The site on the bacterial acyl-coenzyme A thioesterase THEM4 posed a problem of mixed chemistry. A strand edge offered backbone groups for hydrogen bonding, the neighbouring helix carried both glycines and acidic side chains, and the surrounding loops presented aromatic rings and an arginine. A minibinder of 66 residues had to face all of these with one small fold.

Target sequence: MEVKMEFVSTGNCFVCGENNPRGLKVKFDVDPEKQAIRAAFTFEAAYQGWDGVVHGGMICTLLDEAMANLVYHLGFNAIAASLEVRFKHPAPILQPLVVSGEITEVHKKLVKAKASLATEDGKVLTTGISTFLKQTPK

Starting binder sequence: GETLTVTVDADDEESYRRAVRAQHLDALRGLTVRIRFDPTSPNAPQAQQRLHEALADAVQDRDANR

Backbone model:
């Protein structure tokens, strides 16, 4: 029986769900020792906002999902509480980009992470930070 | 830069629309978007995914945005 982590195994996740026909199908690589996540991804033209430029909401979604996926895979029982995204440079469609994220703080009641979207040569286009609230089991 | 702050309440459909509009701005240099997810809603665990679905719908339904 294939049992995936709930966040990834539902198949319905827009970013990483393998069976979502509208999905991006990003394949994240999680490094538990570094508490980090990474993927390479190319946006198809369907996800542009202005001609040639990825829609800002799609970038927010990608960064948000990367951090949430990391939090989930590391075994935190936590839900999203906030996302802050800063757009620094336009992100081109049809070119490989790198999303990366890492845990920055772990506290009794919350977990914080950061992420970035960059070109392959390391130019940071967009940055994000998230806070997740740990859930109390009932 | 400009900061746009939006709160998503999983049981308030208009809050999703506001959050989608805040993220409609693509690639503006210096723009910061802050989204808060209200944790007190009964559906709070699903709010993040629901927002992602709403954004995907908005991007794919470009004719409806005219």
């Amino acid at each position: 029986m294939e049992v995936k982590m709930e966040f990834v195994s539902t198949g319905n996740c827009f970013v990483c769900g393998e069976n979502n026909p509208r999905g991006l199908k990003v394949k994240f690589d999680v490094d538990p020792e570094k508490q980090a996540i990474r993927a390479a991804f190319t946006f198809e033209a369907a996800y542009q906002g202005w001609d040639g430029v990825v829609h800002g909401g799609m970038i927010c979604t990608l960064l948000d999902e990367a951090m949430a996926n990391l939090v989930y895979h590391l075994g935190f029982n936590a839900i999203a509480a906030s996302l802050e995204v800063r757009f620094k440079h336009p992100a081109p469609i049809l070119q490989p980009l790198v999303v990366s994220g890492e845990i920055t703080e772990v506290h009794k009641k919350l977990v914080k992470a950061k992420a970035s979207l960059a070109t392959e040569d390391g130019k940071v286009l967009t940055t994000g930070i998230s806070t997740f609230l740990k859930q109390t089991p009932k | 830069g400009e900061t746009l702050t939006v709160t998503v309440d999983a049981d308030d459909e208009e809050s999703y629309r506001r959050a989608v509009r805040a993220q409609h701005l693509d690639a503006l240099r210096g723009l910061t978007v802050r989204i808060r997810f209200d944790p007190t809603s009964p559906n709070a665990p699903q709010a993040q995914q629901r927002l992602h679905e709403a954004l995907a719908d908005a991007v794919q339904d470009r004719d409806a945005n005219r």

All structures and effects on binding described here were computed predictions, with no laboratory measurement behind them.

In the starting design, binder residues 31, 33, 35 and 37, in and just before the second strand, made backbone hydrogen bonds with target Phe87, Val85, Leu83 and Ala81, respectively. The binder's second helix lay along the target helix bearing Gly57 and Asp64, while its first helix reached target Trp50 and His55. Each variant carried one binder mutation and was compared with the baseline, the best design up to that point.

## Glycine in place of Ala27

Glycine in place of Ala27, in the first helix, left predicted binding about the same. The alanine had only brushed target Phe87 and Pro90, and the glycine was similarly loose against Val53 and Pro90. The methyl group apparently contributed little in this setting, and the starting design remained the baseline.

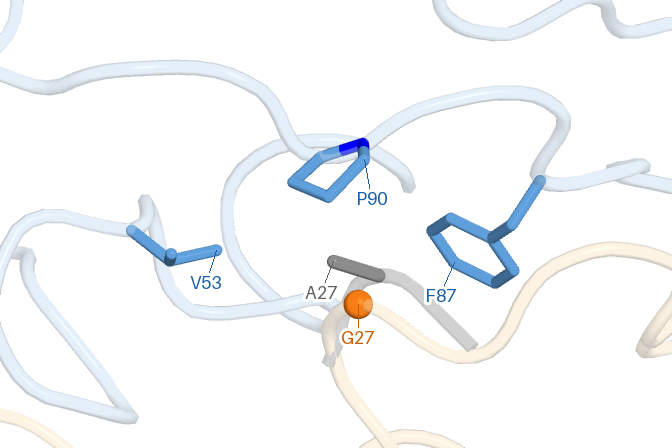
Glycine in place of Ala27 near target Val53, Phe87 and Pro90, with the old side chain gray, the new residue orange and the target's residues blue. Throughout, dashed lines are the polar contacts of just the one model drawn; the discussion ignores those that don't recur across predictions.

## Tyrosine in place of Thr32

Tyrosine in place of Thr32 gave a far poorer predicted binder. The threonine, on the second strand, had rested against target Glu84, whereas the variant could not be placed reliably on the target. A compact, β-branched residue may have suited the paired strand better than a large ring, and threonine was kept.

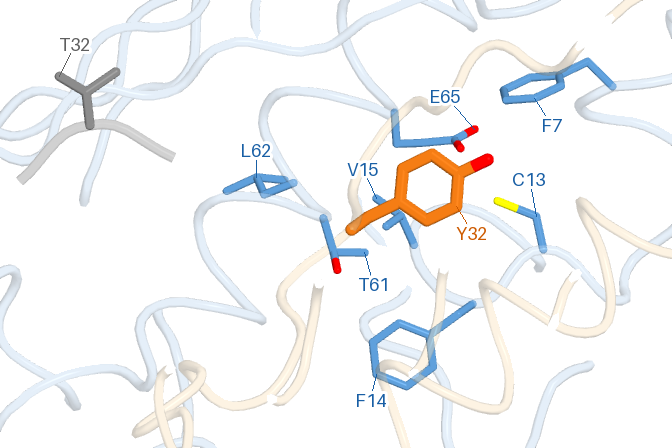
Tyrosine in place of Thr32, overlaid on the earlier design's pose, with target residues including Phe14, Thr61 and Glu65.

## Glutamine in place of Phe37

Glutamine in place of Phe37 was predicted to weaken binding greatly. On the second strand, phenylalanine had covered target Ala80 and Ala81 while its backbone bonded to Ala81. No dependable arrangement emerged for the variant, which was set aside. Glutamine could offer the same backbone groups, so the loss probably lay in the ring's nonpolar packing.

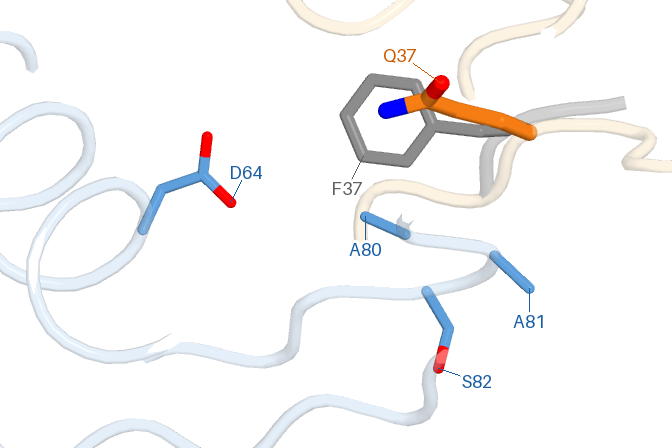
Glutamine in place of Phe37, with target Asp64, Ala80, Ala81 and Ser82.

## Arginine in place of His52

With arginine in place of His52, the design was a poorer predicted binder. From the second helix, histidine had fitted against target Thr61, Asp64 and Glu65 and formed a hydrogen bond with Asp64. The variant's position on the target was uncertain. Although a positive charge might seem suited to these acids, arginine was perhaps too long for the space, and histidine stayed.

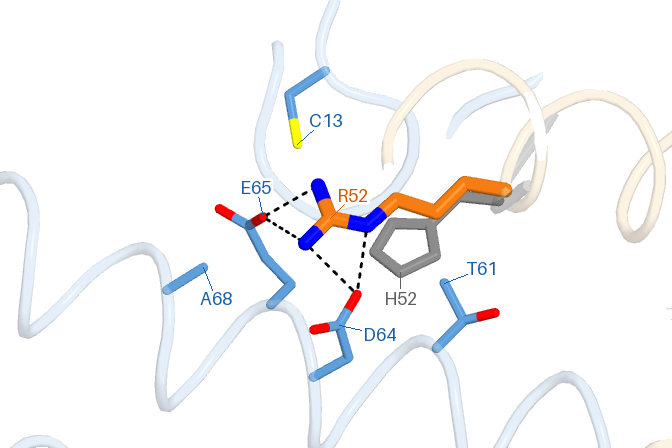
Arginine in place of His52, with target residues including Thr61, Asp64 and Glu65.

## Glutamine in place of Val59

Glutamine in place of Val59 was predicted to weaken binding. Late in the second helix, valine had nestled among target Tyr47, His55 and Met58. The variant yielded no trustworthy complex and was dropped. A plausible cause was the cost of removing water from an amide in a largely nonpolar niche.

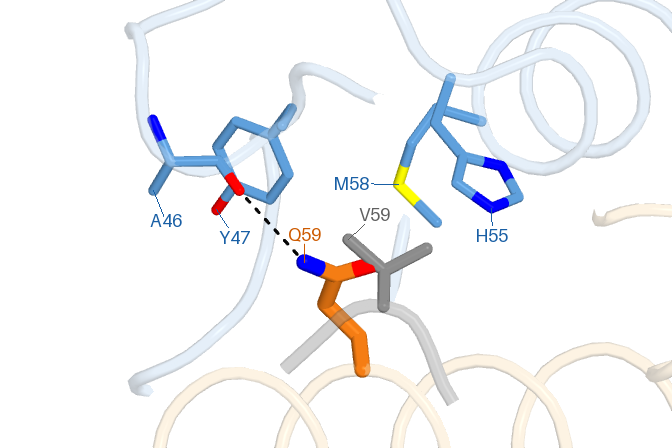
Glutamine in place of Val59, with target Ala46, Tyr47, His55 and Met58.

## Tyrosine in place of Asp26

Tyrosine in place of Asp26 produced a much poorer predicted binder. The aspartate, in the first helix, had leaned on target Trp50 and hydrogen-bonded to it. With tyrosine the binding mode was unresolved, so crowding by the ring could only be suspected. The baseline was unchanged.

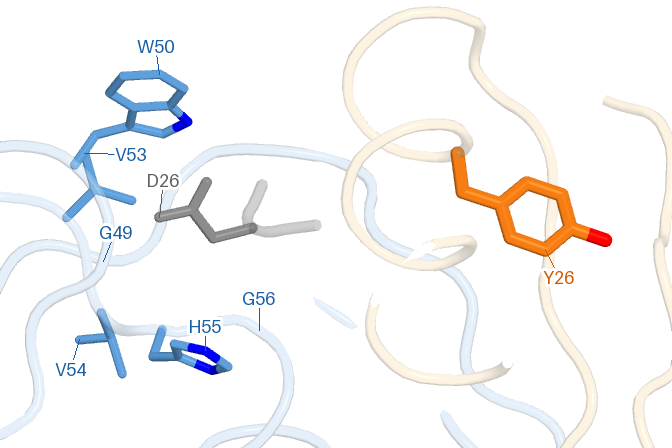
Tyrosine in place of Asp26, overlaid on the earlier design's pose, with target residues including Trp50, His55 and Gly56.

## Arginine in place of Gln48

Arginine in place of Gln48 was predicted to strengthen binding, and this variant became the baseline. Glutamine, in the second helix, had touched target Asp64 and Ala80 and made a hydrogen bond to Asp64. Arginine kept both neighbours, reached Ala68 and formed salt bridges with Asp64 and Glu65.

From this position, the long cationic side chain seemed well placed to serve both carboxylates. The gain came despite the loss of three contacts elsewhere: the backbone bond from binder Gln23 to target Gly57, the hydrogen bond from binder Asp26 to target Trp50, and the packing of binder Pro45 against target Ile79.

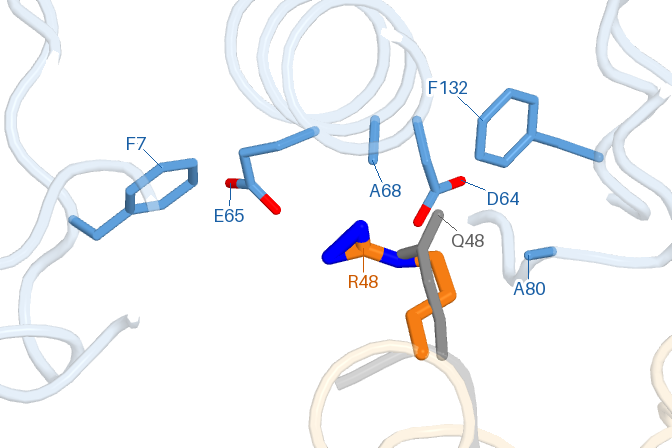
Arginine in place of Gln48, with target residues including Asp64, Glu65, Ala68 and Ala80.

## Proline in place of Leu55

Proline in place of Leu55 made the design a far poorer predicted binder. Leucine had lain over target Gly57, but the variant had no reliable placement and was discarded. Proline lacks the amide hydrogen needed within a helix, and it probably distorted the second helix, which carried much of the interface.

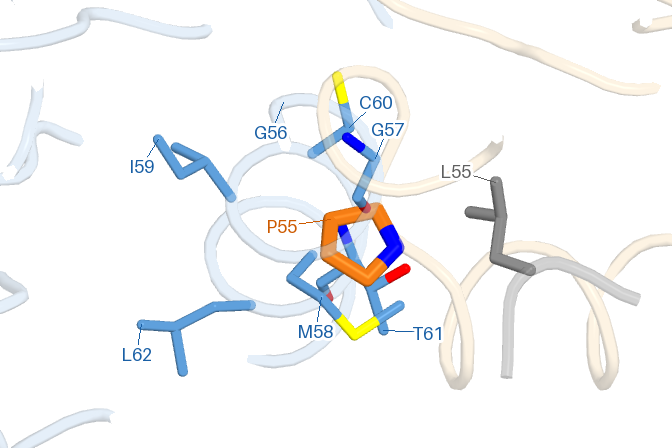
Proline in place of Leu55, overlaid on the earlier design's pose, with target residues including Gly57, Met58 and Thr61.

## Isoleucine in place of Leu31

Isoleucine in place of Leu31 made little difference to predicted binding. In the loop before the second strand, both residues made the same backbone hydrogen bond with target Phe87. Binder Gln23 regained its bond to target Gly57, and binder Pro45 its contact with target Ile79, but without evident benefit. Leucine was retained.

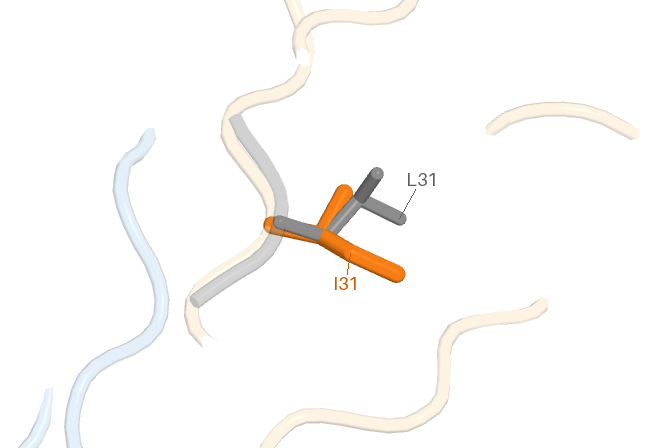
Isoleucine in place of Leu31, with no target residue near enough to be drawn.

## Leucine in place of Ile35

Leucine in place of Ile35 was predicted to weaken binding. The backbone bond to target Leu83 survived, and the new side chain even added packing against that residue, so the contacts did not explain the result. Isoleucine, which was kept, may have supported the second strand better through its β-branching.

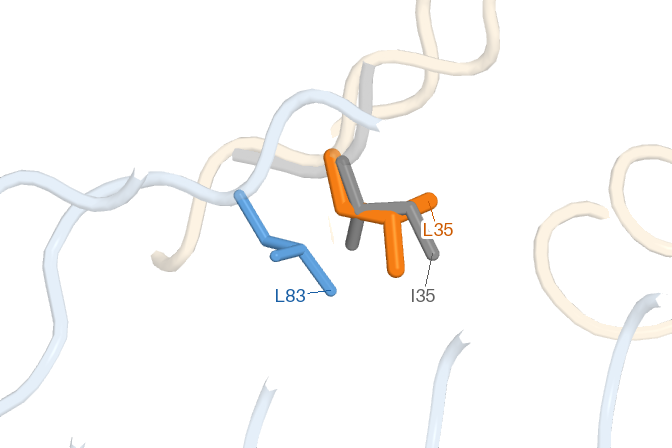
Leucine in place of Ile35, with target Leu83.

## Leucine in place of Arg29

The variant with leucine in place of Arg29 was a poorer predicted binder. At the end of the first helix, arginine had only grazed target Phe87 and Lys88, whereas leucine settled against His89 and Pro90. The added packing left the decline unexplained, and the mutation was not carried forward.

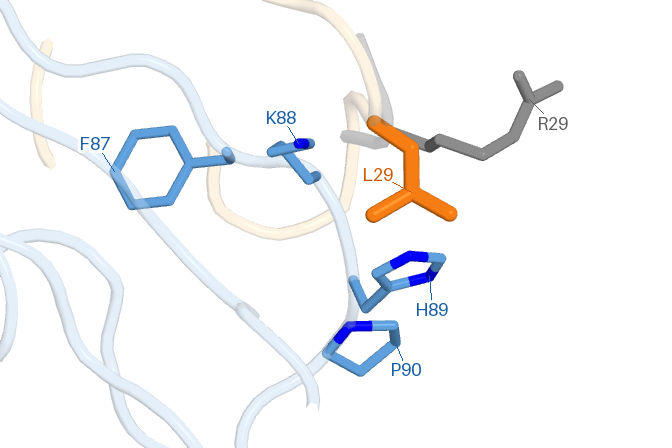
Leucine in place of Arg29, with target Phe87, Lys88, His89 and Pro90.

## Alanine in place of Leu31

With alanine in place of Leu31, predicted binding was essentially unchanged, and the baseline stood. The backbone bond to target Phe87 persisted, and binder Gln23 recovered its bond to target Gly57. The similar showing of leucine, isoleucine and alanine suggested that this position acted mainly through its backbone.

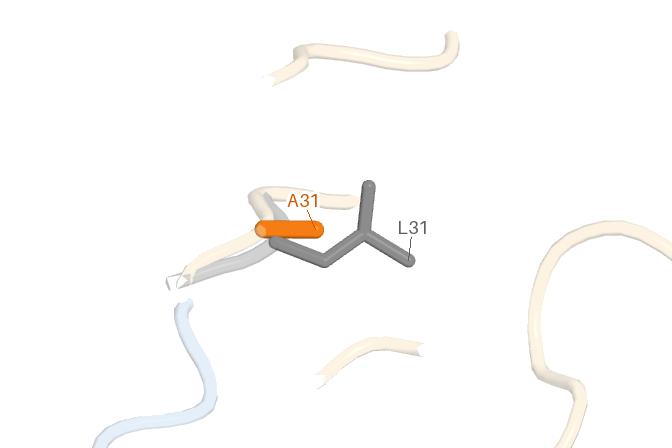
Alanine in place of Leu31, with no target residue within drawing range.

## Isoleucine in place of Val33

Isoleucine in place of Val33 gave a comparable predicted binder. Both β-branched residues paired with the backbone of target Val85 and touched Phe87, so the second strand appeared to tolerate the extra carbon. Contacts gained between binder Pro45 and target Ile79, and between binder Gln49 and target Cys13, brought no clear advantage. Valine stayed.

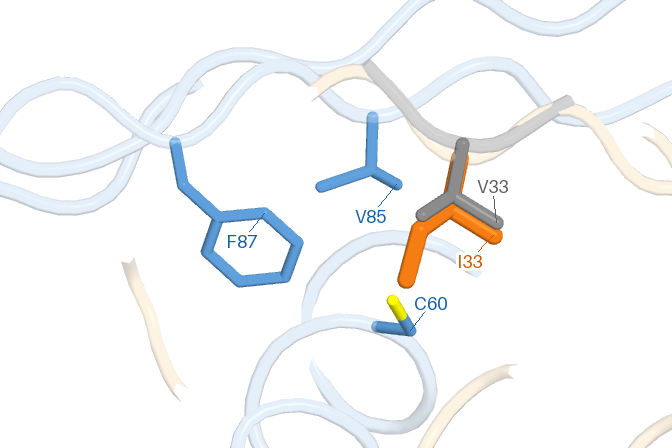
Isoleucine in place of Val33, with target Cys60, Val85 and Phe87.

## Alanine in place of Asp26

Alanine in place of Asp26 was predicted to strengthen binding greatly, and it joined Arg48 in the baseline. The aspartate, having already lost its hydrogen bond to target Trp50, had merely skimmed Gly56. Alanine instead packed against target Phe87. Its neighbours in the first helix also gained contacts: His24 with target Gly49, Ala27 with target Phe87, and Leu28 with target Trp50. Meanwhile, binder Gly30 lost its backbone bond to target Phe87, and binder Pro39 its contact with target Leu133.

A small, uncharged, helix-favoring residue probably let the helix sit more snugly against the aromatic side chains. A need for small size would also account for the opposite result with tyrosine.

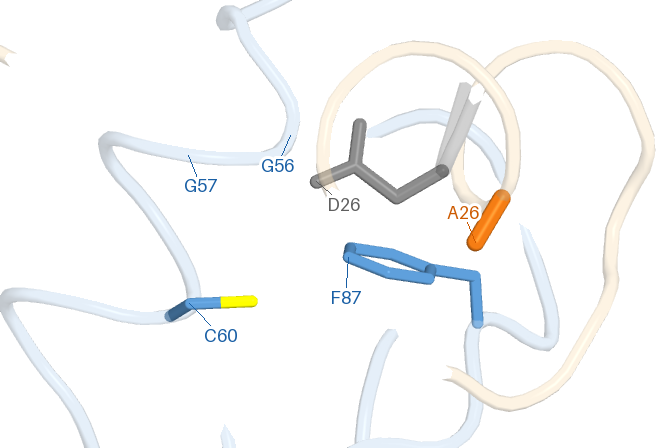
Alanine in place of Asp26, with target Gly56, Gly57, Cys60 and Phe87.

## Glycine in place of Pro45

Glycine in place of Pro45 had no appreciable effect on predicted binding and was not adopted. Early in the second helix, proline had made only glancing contact with target Glu6 and Ile79, and glycine just reached Ile79. Binder Arg62 gained a hydrogen bond to the backbone of target Gln48, while binder Arg34 lost its salt bridge to target Glu84, changes that may have offset each other.

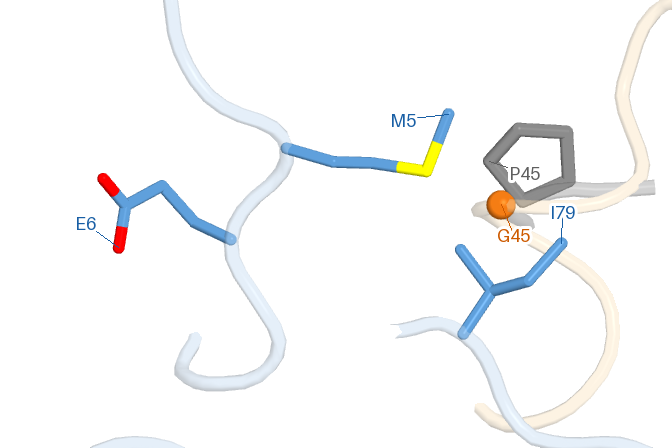
Glycine in place of Pro45, with target Met5, Glu6 and Ile79.

## Valine in place of Leu55

Valine in place of Leu55 yielded a better predicted binder, which became the baseline. Leucine had by then been touching target Gly57, Met58 and Thr61, and valine kept only the first two, so added contact was not the explanation. A shorter nonpolar group may have fitted more comfortably where the helices met over the target's glycine, while preserving the backbone hydrogen bonding that proline could not.

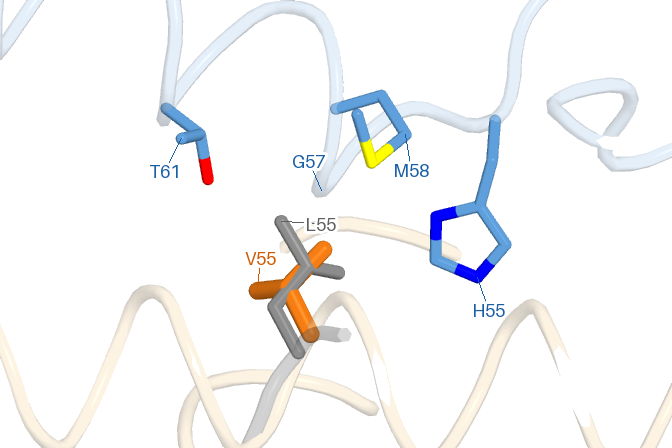
Valine in place of Leu55, with target His55, Gly57, Met58 and Thr61.

## Aspartate in place of Arg66

Aspartate in place of Arg66 was roughly neutral for predicted binding. Neither residue made a lasting contact with the target from the binder's C-terminus, which was probably why the charge reversal mattered so little. The baseline kept arginine.

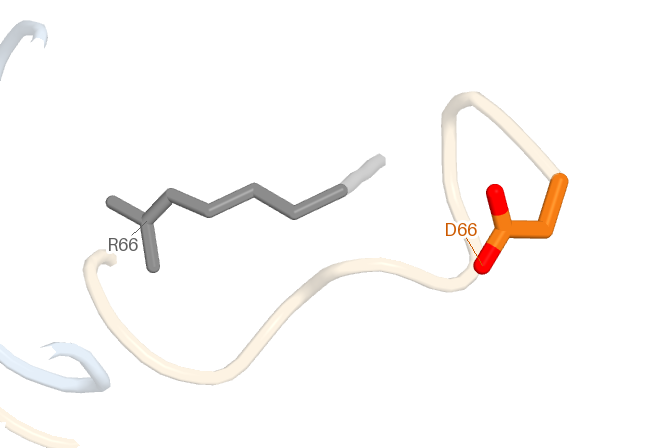
Aspartate in place of Arg66, with the old binder overlaid on the new pose and no target residue close enough to be drawn.

## Phenylalanine in place of Leu28

Phenylalanine in place of Leu28 left the design about as good a predicted binder as before. Both side chains reached from the first helix to rest on target Trp50. An aromatic partner seemed to offer the indole no more than an aliphatic one did, and leucine remained.

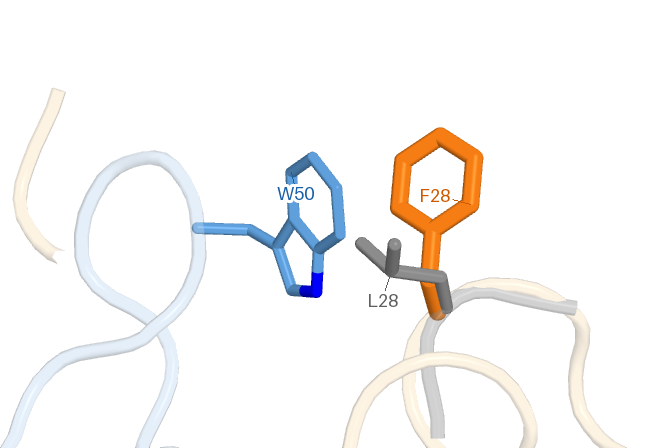
Phenylalanine in place of Leu28, with target Trp50.

## The resulting design and the preferences of the site

The best design combined alanine in place of Asp26, arginine in place of Gln48 and valine in place of Leu55. It was a far better predicted binder than the start, and its interface was modelled with confidence.

Final binder sequence: GETLTVTVDADDEESYRRAVRAQHLAALRGLTVRIRFDPTSPNAPQARQRLHEAVADAVQDRDANR

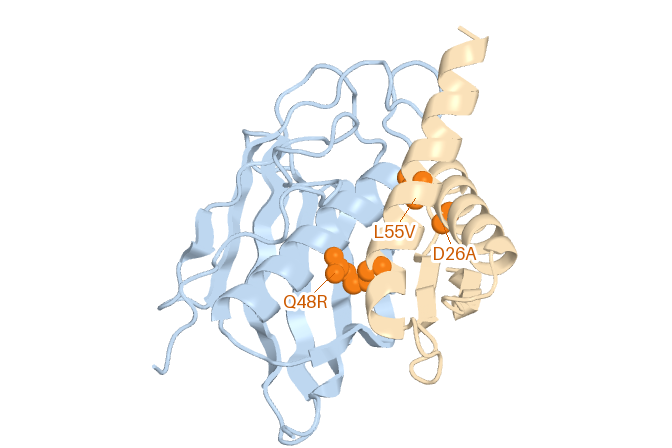
The whole final complex, with the target pale blue, the binder pale orange and the side chains that differ from the start as orange spheres.

The predictions favored a binder that paired its backbone with the target's strand edge through positions 31, 33, 35 and 37. Along that stretch they preferred β-branched residues, with threonine at 32, valine or isoleucine at 33 and isoleucine at 35, followed by phenylalanine at 37 over target Ala80 and Ala81.

On the second helix, they favored arginine at 48 to engage target Asp64 and Glu65, the more compact histidine at 52, and valines at 55 and 59 on the surface around target Met58. Binder Glu53, Asp57 and Gln60 made polar contacts with target Arg22, although no variant tested them. On the first helix, the preference was for alanine at 26 against target Phe87, with either leucine or phenylalanine at 28 against target Trp50. The side chains tried at binder positions 27, 31, 45 and 66 mattered little.

The predictions argued most strongly against tyrosine at 26 or 32, glutamine at 37 and proline at 55. They also disfavored arginine at 52, glutamine at 59 and leucine at 29 or 35, even though those leucines added contact with the target.